Scientist: Which surface of the target does this antibody Fv cover?

Colleague: It sits on a protruding, arginine-bearing loop and the neighbouring strands of a DUF6968 family protein from Nocardia, reaching the edge of a helix.

Scientist: Here are the starting sequences, numbered sequentially along each chain rather than by an antibody scheme.

Target: MNAREFGPPLGTRTVATASGSVDVTIGRPRQDSARPRIYLCPYRIGDRADAYAEGIDQVHALMSAIHSVSAILKIPRDWPGN

Starting design: VH: EVKLEESGGGLVQAGGSMKLSCVASGFTFSDFFFNWVRQSPEKGLEWVAEILRKRLSYATHYAESVKGRFSISRDDSRSTVYLQMNNLRAEDTGIYYCTREPPETVEGMDYWGQGTSVTVSS VL: DIVLTQSPASLAVSPGQRATISCRPSESVSVEDNNFLNWFQQKPGQPPKLLIYAASELESGVPARFTGSGSGTDFSLNIHPMEEDDIAMYFCQQDVQYPLTFGGGTKLEIK

How is each step judged?

Colleague: Against the working design, the best so far. All structures and outcomes come from comparing computed models, and none is measured.

Scientist: What does VH P103->A do in CDR-H3?

Colleague: The modelled interface improves, and alanine enters the working design. Both residues hydrogen-bond to target R35 through their backbone, so the contacts don't explain the gain. Removing proline's rigid ring may let the loop settle more comfortably.

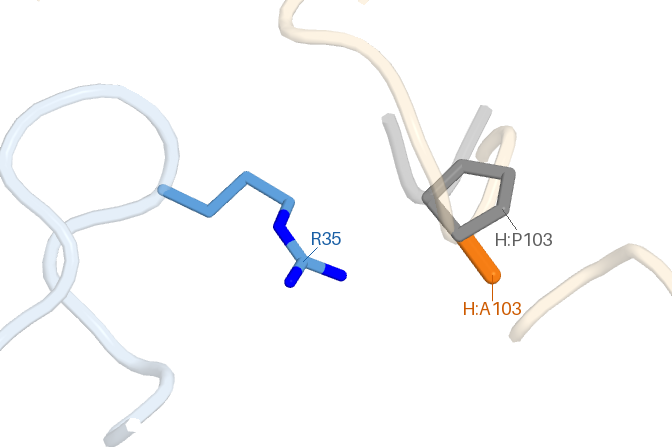
VH P103->A beside target R35, with the old side chain gray, the new one orange and target residues blue. Dashes in these pictures mark polar contacts in a single prediction; the text goes by what most predictions agree on, which may be fewer bonds.

Scientist: And VH T105->Q/V106->A, further along that loop?

Colleague: The modelled interaction gets stronger, so both are carried forward. Position 105 only grazes target R35 either way, while 106 shifts its packing from target A34 to R35. A smaller side chain may fit better there, but the two mutations can't be credited separately.

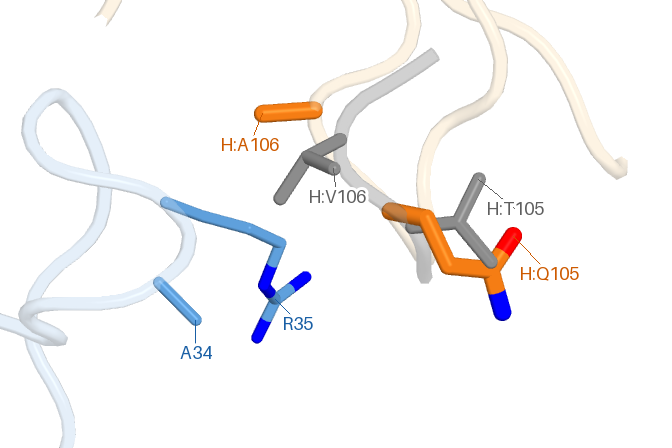
VH T105->Q/V106->A with target A34 and R35.

Scientist: What about VH A59->L in CDR-H2 with VL V96->T in CDR-L3?

Colleague: The modelled interface deteriorates sharply, and neither stays. Leucine still lies against target I56, but VH H61 loses that contact and VH S57 loses its hydrogen bond to target H60. The extra bulk may push this edge away. Threonine also loosens the packing valine had on target P36.

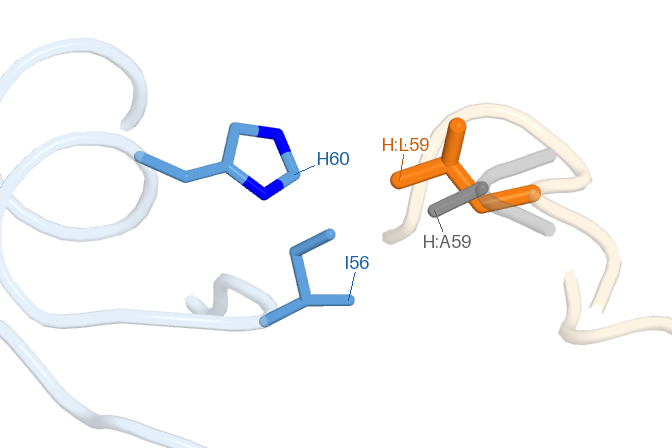
VH A59->L with target I56 and H60.

Scientist: How does VL V31->N/Y98->W fare, in CDR-L1 and CDR-L3?

Colleague: The modelled interface is essentially unchanged, so the working design stands. Asparagine replaces packing on target S33 with a hydrogen bond to its backbone, while VL E32 loses its hold on S33. Tryptophan still rests on target R37, without tyrosine's hydrogen bond. Gains and losses may cancel.

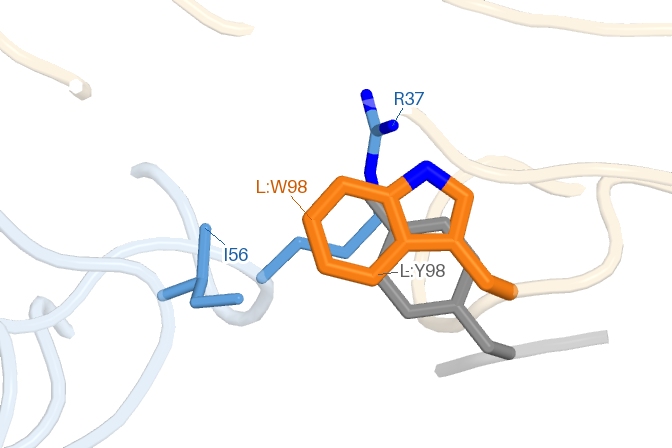
VL Y98->W with target R37 and I56.

Scientist: And VL N34->S/F36->W, both in CDR-L1?

Colleague: The modelled interaction gets weaker, and the pair is dropped. The shorter serine loses asparagine's hydrogen bond to the backbone of target S33. Tryptophan keeps phenylalanine's contacts with target A34 and P36, but VL V31 and E32 come off S33, suggesting a poorer fit along this loop.

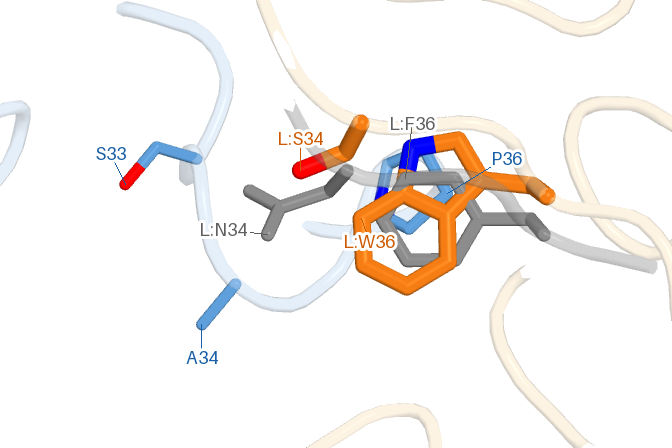
VL N34->S/F36->W with target S33, A34 and P36.

Scientist: What happens with VH R55->F/L56->Y in CDR-H2 plus VL L100->Y in CDR-L3?

Colleague: The modelled interface deteriorates badly, and all are rejected. Previously, VH R55 formed a salt bridge with target E54, VH L56 nestled against target I38, E54 and G55, and VL L100 lay on target R37. Now the complex can't be placed reliably. Losing the charge pair or crowding the site with rings could be responsible.

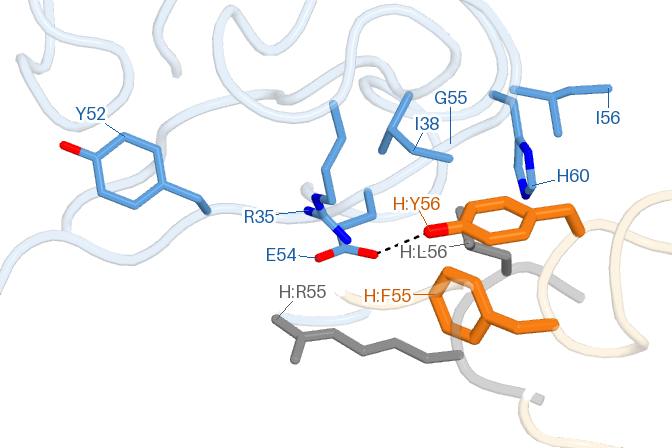
VH R55->F/L56->Y with target residues including I38, Y52, E54 and G55.

Scientist: How about VH A103->D with VL E32->T/Q97->D?

Colleague: This weakens the modelled interaction, so alanine remains. Aspartate at VH 103 keeps the backbone hydrogen bond but forms no salt bridge with target R35, and VL 97 still only skims target R37. Threonine gives up glutamate's packing on target S33, and VH R55 stops packing on target E54. Those losses may outweigh a new backbone bond between VH A106 and target A34.

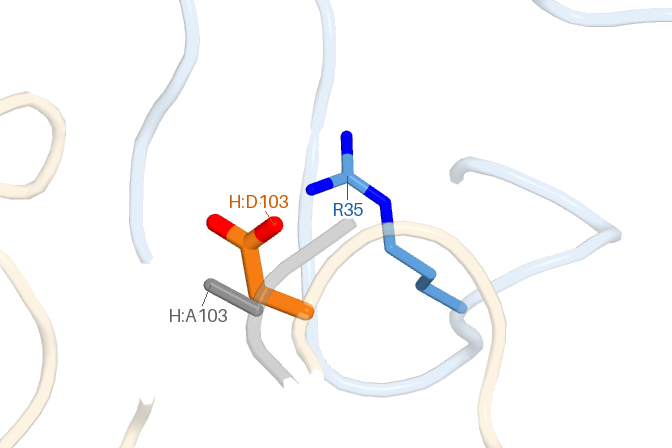
VH A103->D beside target R35.

Scientist: What comes of VH E50->S/R53->Y in CDR-H2 with VL V31->F?

Colleague: The modelled interface improves, and all three join the working design. Serine gives up a salt bridge to target R37, though VH E101 supplies another. Tyrosine replaces arginine's salt bridge to target E54 with a hydrogen bond and packing, and removes a positive charge near target R35. Phenylalanine spreads across target Q31, S33 and P36, where valine packed only on S33. Less repulsion and broader packing are plausible reasons, but no mutation is isolated.

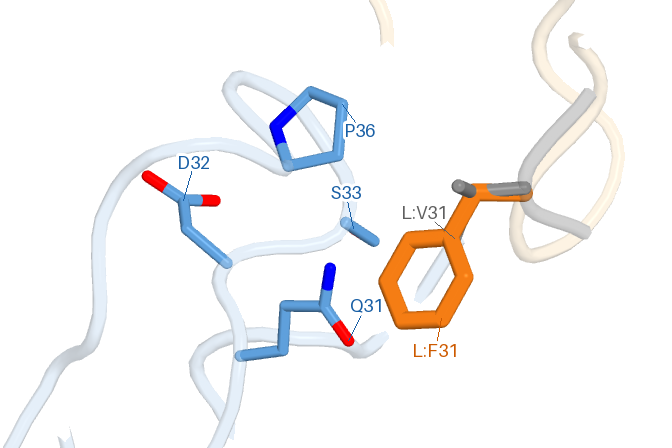
VL V31->F with target Q31, D32, S33 and P36.

Scientist: Does VH E104->D in CDR-H3 matter?

Colleague: The modelled interaction holds steady, and glutamate stays. Either acid only brushes target R35, so shortening it probably costs little.

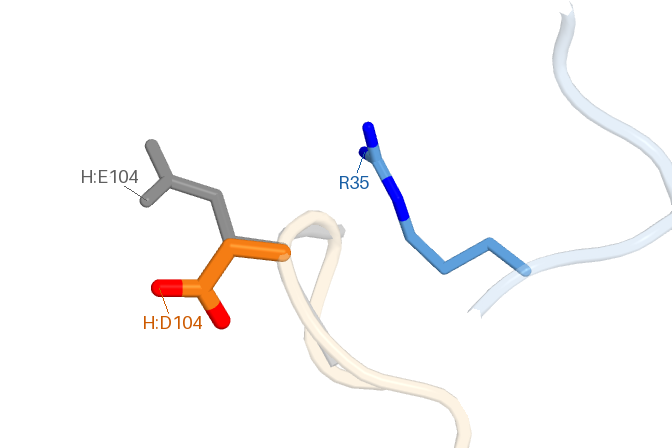
VH E104->D beside target R35.

Scientist: And VH Y53->F?

Colleague: There is no appreciable change in the modelled interface, and tyrosine is retained. Without the hydroxyl, the hydrogen bond to target E54 disappears and the ring barely reaches it. That bond therefore seems dispensable, and shedding arginine may have mattered more.

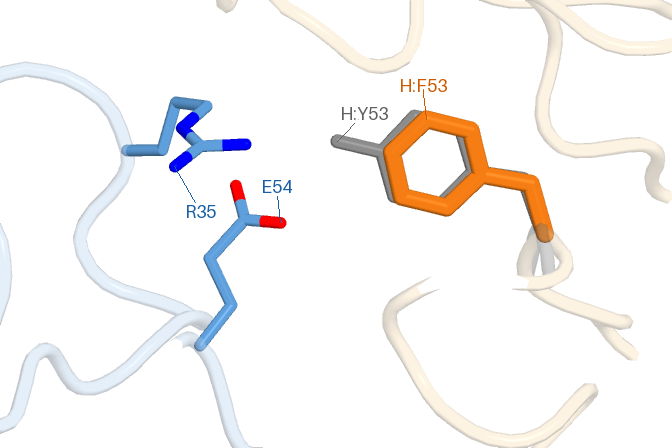
VH Y53->F with target R35 and E54.

Scientist: What does VH L56->I with VL F36->I/Y98->F do?

Colleague: The modelled interaction gets weaker, and none is adopted. Isoleucine at VH 56 keeps leucine's partners, though VH A59 slips off target I56. At VL 36 it holds target P36 but loses A34, which the ring covered. Phenylalanine at VL 98 packs on target R37 without the hydrogen bond. These losses may add up.

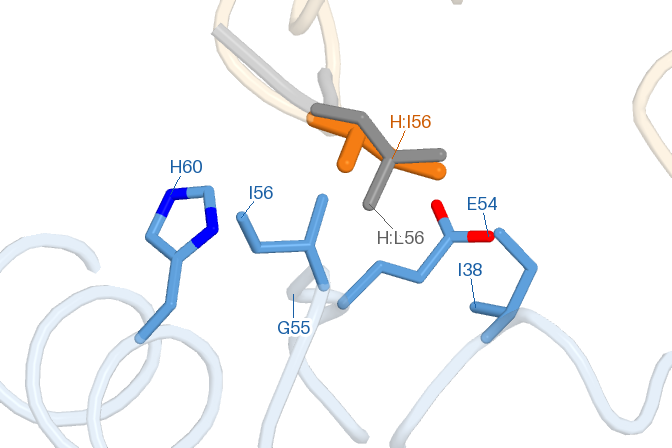
VH L56->I with target residues including I38, E54, G55 and I56.

Scientist: What about VH L56->Y with VL D95->S in CDR-L3?

Colleague: A large deterioration of the modelled interface follows, so both are discarded. Serine preserves the backbone hydrogen bond to target R37, though it removes a negative charge. Tyrosine gains hydrogen bonds to target R35 and E54 but leaves G55, while VH F33 loses target I38 and VH Y53 loses E54. The ring may displace its neighbours. Both steps containing it fare badly, although neither tests it alone.

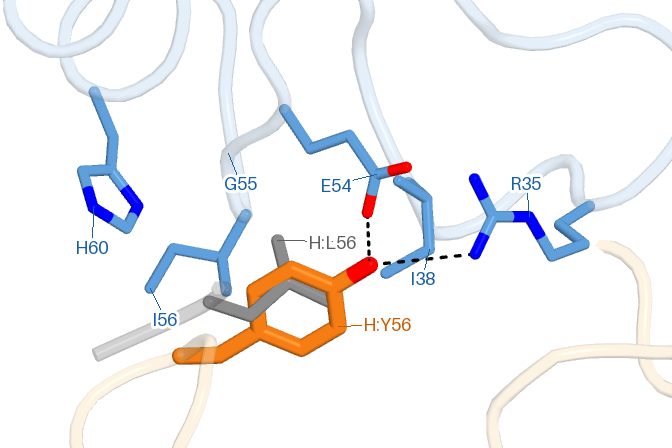
VH L56->Y with target residues including R35, I38, E54 and G55.

Scientist: And VL D33->G/F36->I/Y98->R?

Colleague: The modelled interface deteriorates, leaving the working design as it is. VL 33 has no stable target contact before or after. Isoleucine again loses target A34, and arginine trades tyrosine's hydrogen bond for a like charge beside target R37. Repulsion and thinner packing probably offset new contacts from VH A106 to target A34 and VL E32 to target S33.

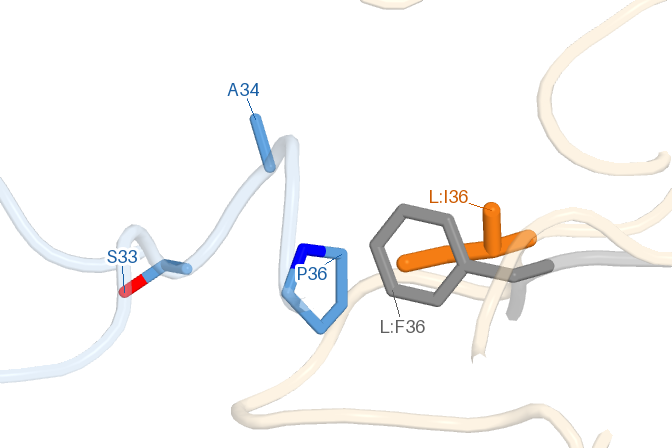
VL F36->I with target S33, A34 and P36.

Scientist: How does VL V96->A fare?

Colleague: The modelled interaction stays level, and valine is kept. Alanine only grazes target P36, so valine's packing there seems to contribute little. That makes VH A59->L the likelier cause of the earlier drop with VL V96->T, though threonine could behave differently.

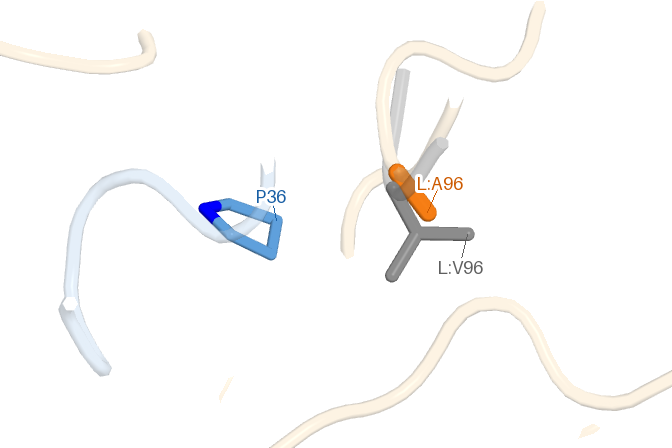
VL V96->A beside target P36.

Scientist: What about VH A103->Q?

Colleague: It makes little difference to the modelled interface, so alanine stays. Glutamine hydrogen-bonds to target R35 in place of the backbone bond, and VH Y53 gains a bond to R35 too. Exposed hydrogen bonds compete with water, which may be why they add little.

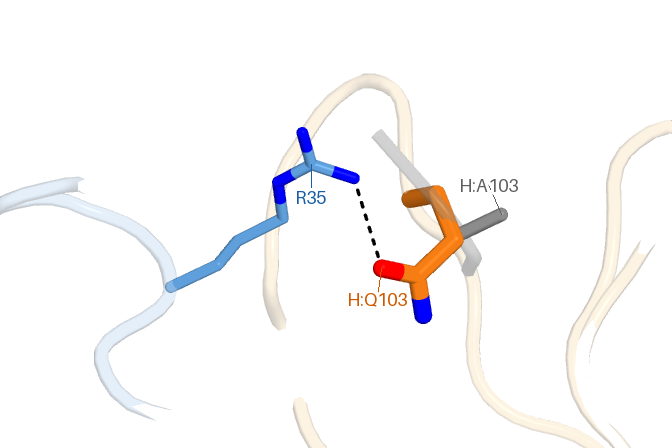
VH A103->Q beside target R35.

Scientist: Which design comes out best overall?

Colleague: The one carrying VH E50->S/R53->Y/P103->A/T105->Q/V106->A and VL V31->F. Its modelled interface is confidently placed and far better than the starting one.

Final design: VH: EVKLEESGGGLVQAGGSMKLSCVASGFTFSDFFFNWVRQSPEKGLEWVASILYKRLSYATHYAESVKGRFSISRDDSRSTVYLQMNNLRAEDTGIYYCTREPAEQAEGMDYWGQGTSVTVSS VL: DIVLTQSPASLAVSPGQRATISCRPSESVSFEDNNFLNWFQQKPGQPPKLLIYAASELESGVPARFTGSGSGTDFSLNIHPMEEDDIAMYFCQQDVQYPLTFGGGTKLEIK

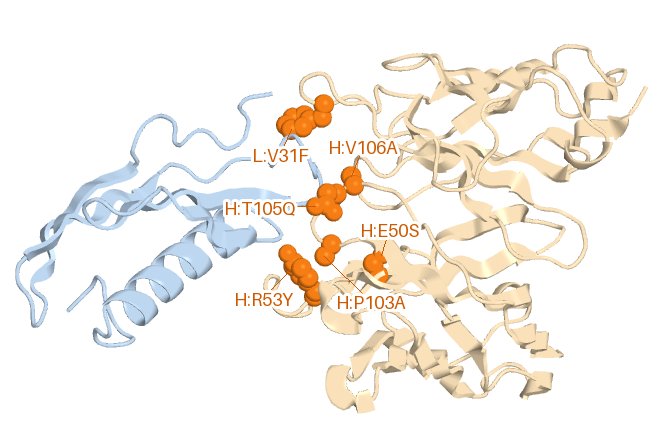
The whole final complex, with the target pale blue, the binder pale orange and side chains that differ from the start as orange spheres.

Scientist: So what does this target want from a binder?

Colleague: The predictions favor close cover of the target loop from Q31 to R37, with phenylalanines at VL 31 and 36 and VL N34 bonding to the backbone of target S33. Target R37 is met by the acid VH E101, the backbone of VL D95, an aromatic at VL 98 and VL L100. Near target R35, alanine or glutamine at VH 103 does better than proline.

On the strands, they favor VH R55 paired with target E54, a neutral ring at VH 53, VH F33 and L56 against target I38, and a small VH 59 against target I56, leaving VH S57 in reach of target H60. VH 104 and VL 96 tolerate shorter side chains. The things to avoid, inferred mostly from combined mutations, are extra bulk at VH 56 or 59, replacing the phenylalanine at VL 36, and positive charge crowded against target R35 or R37.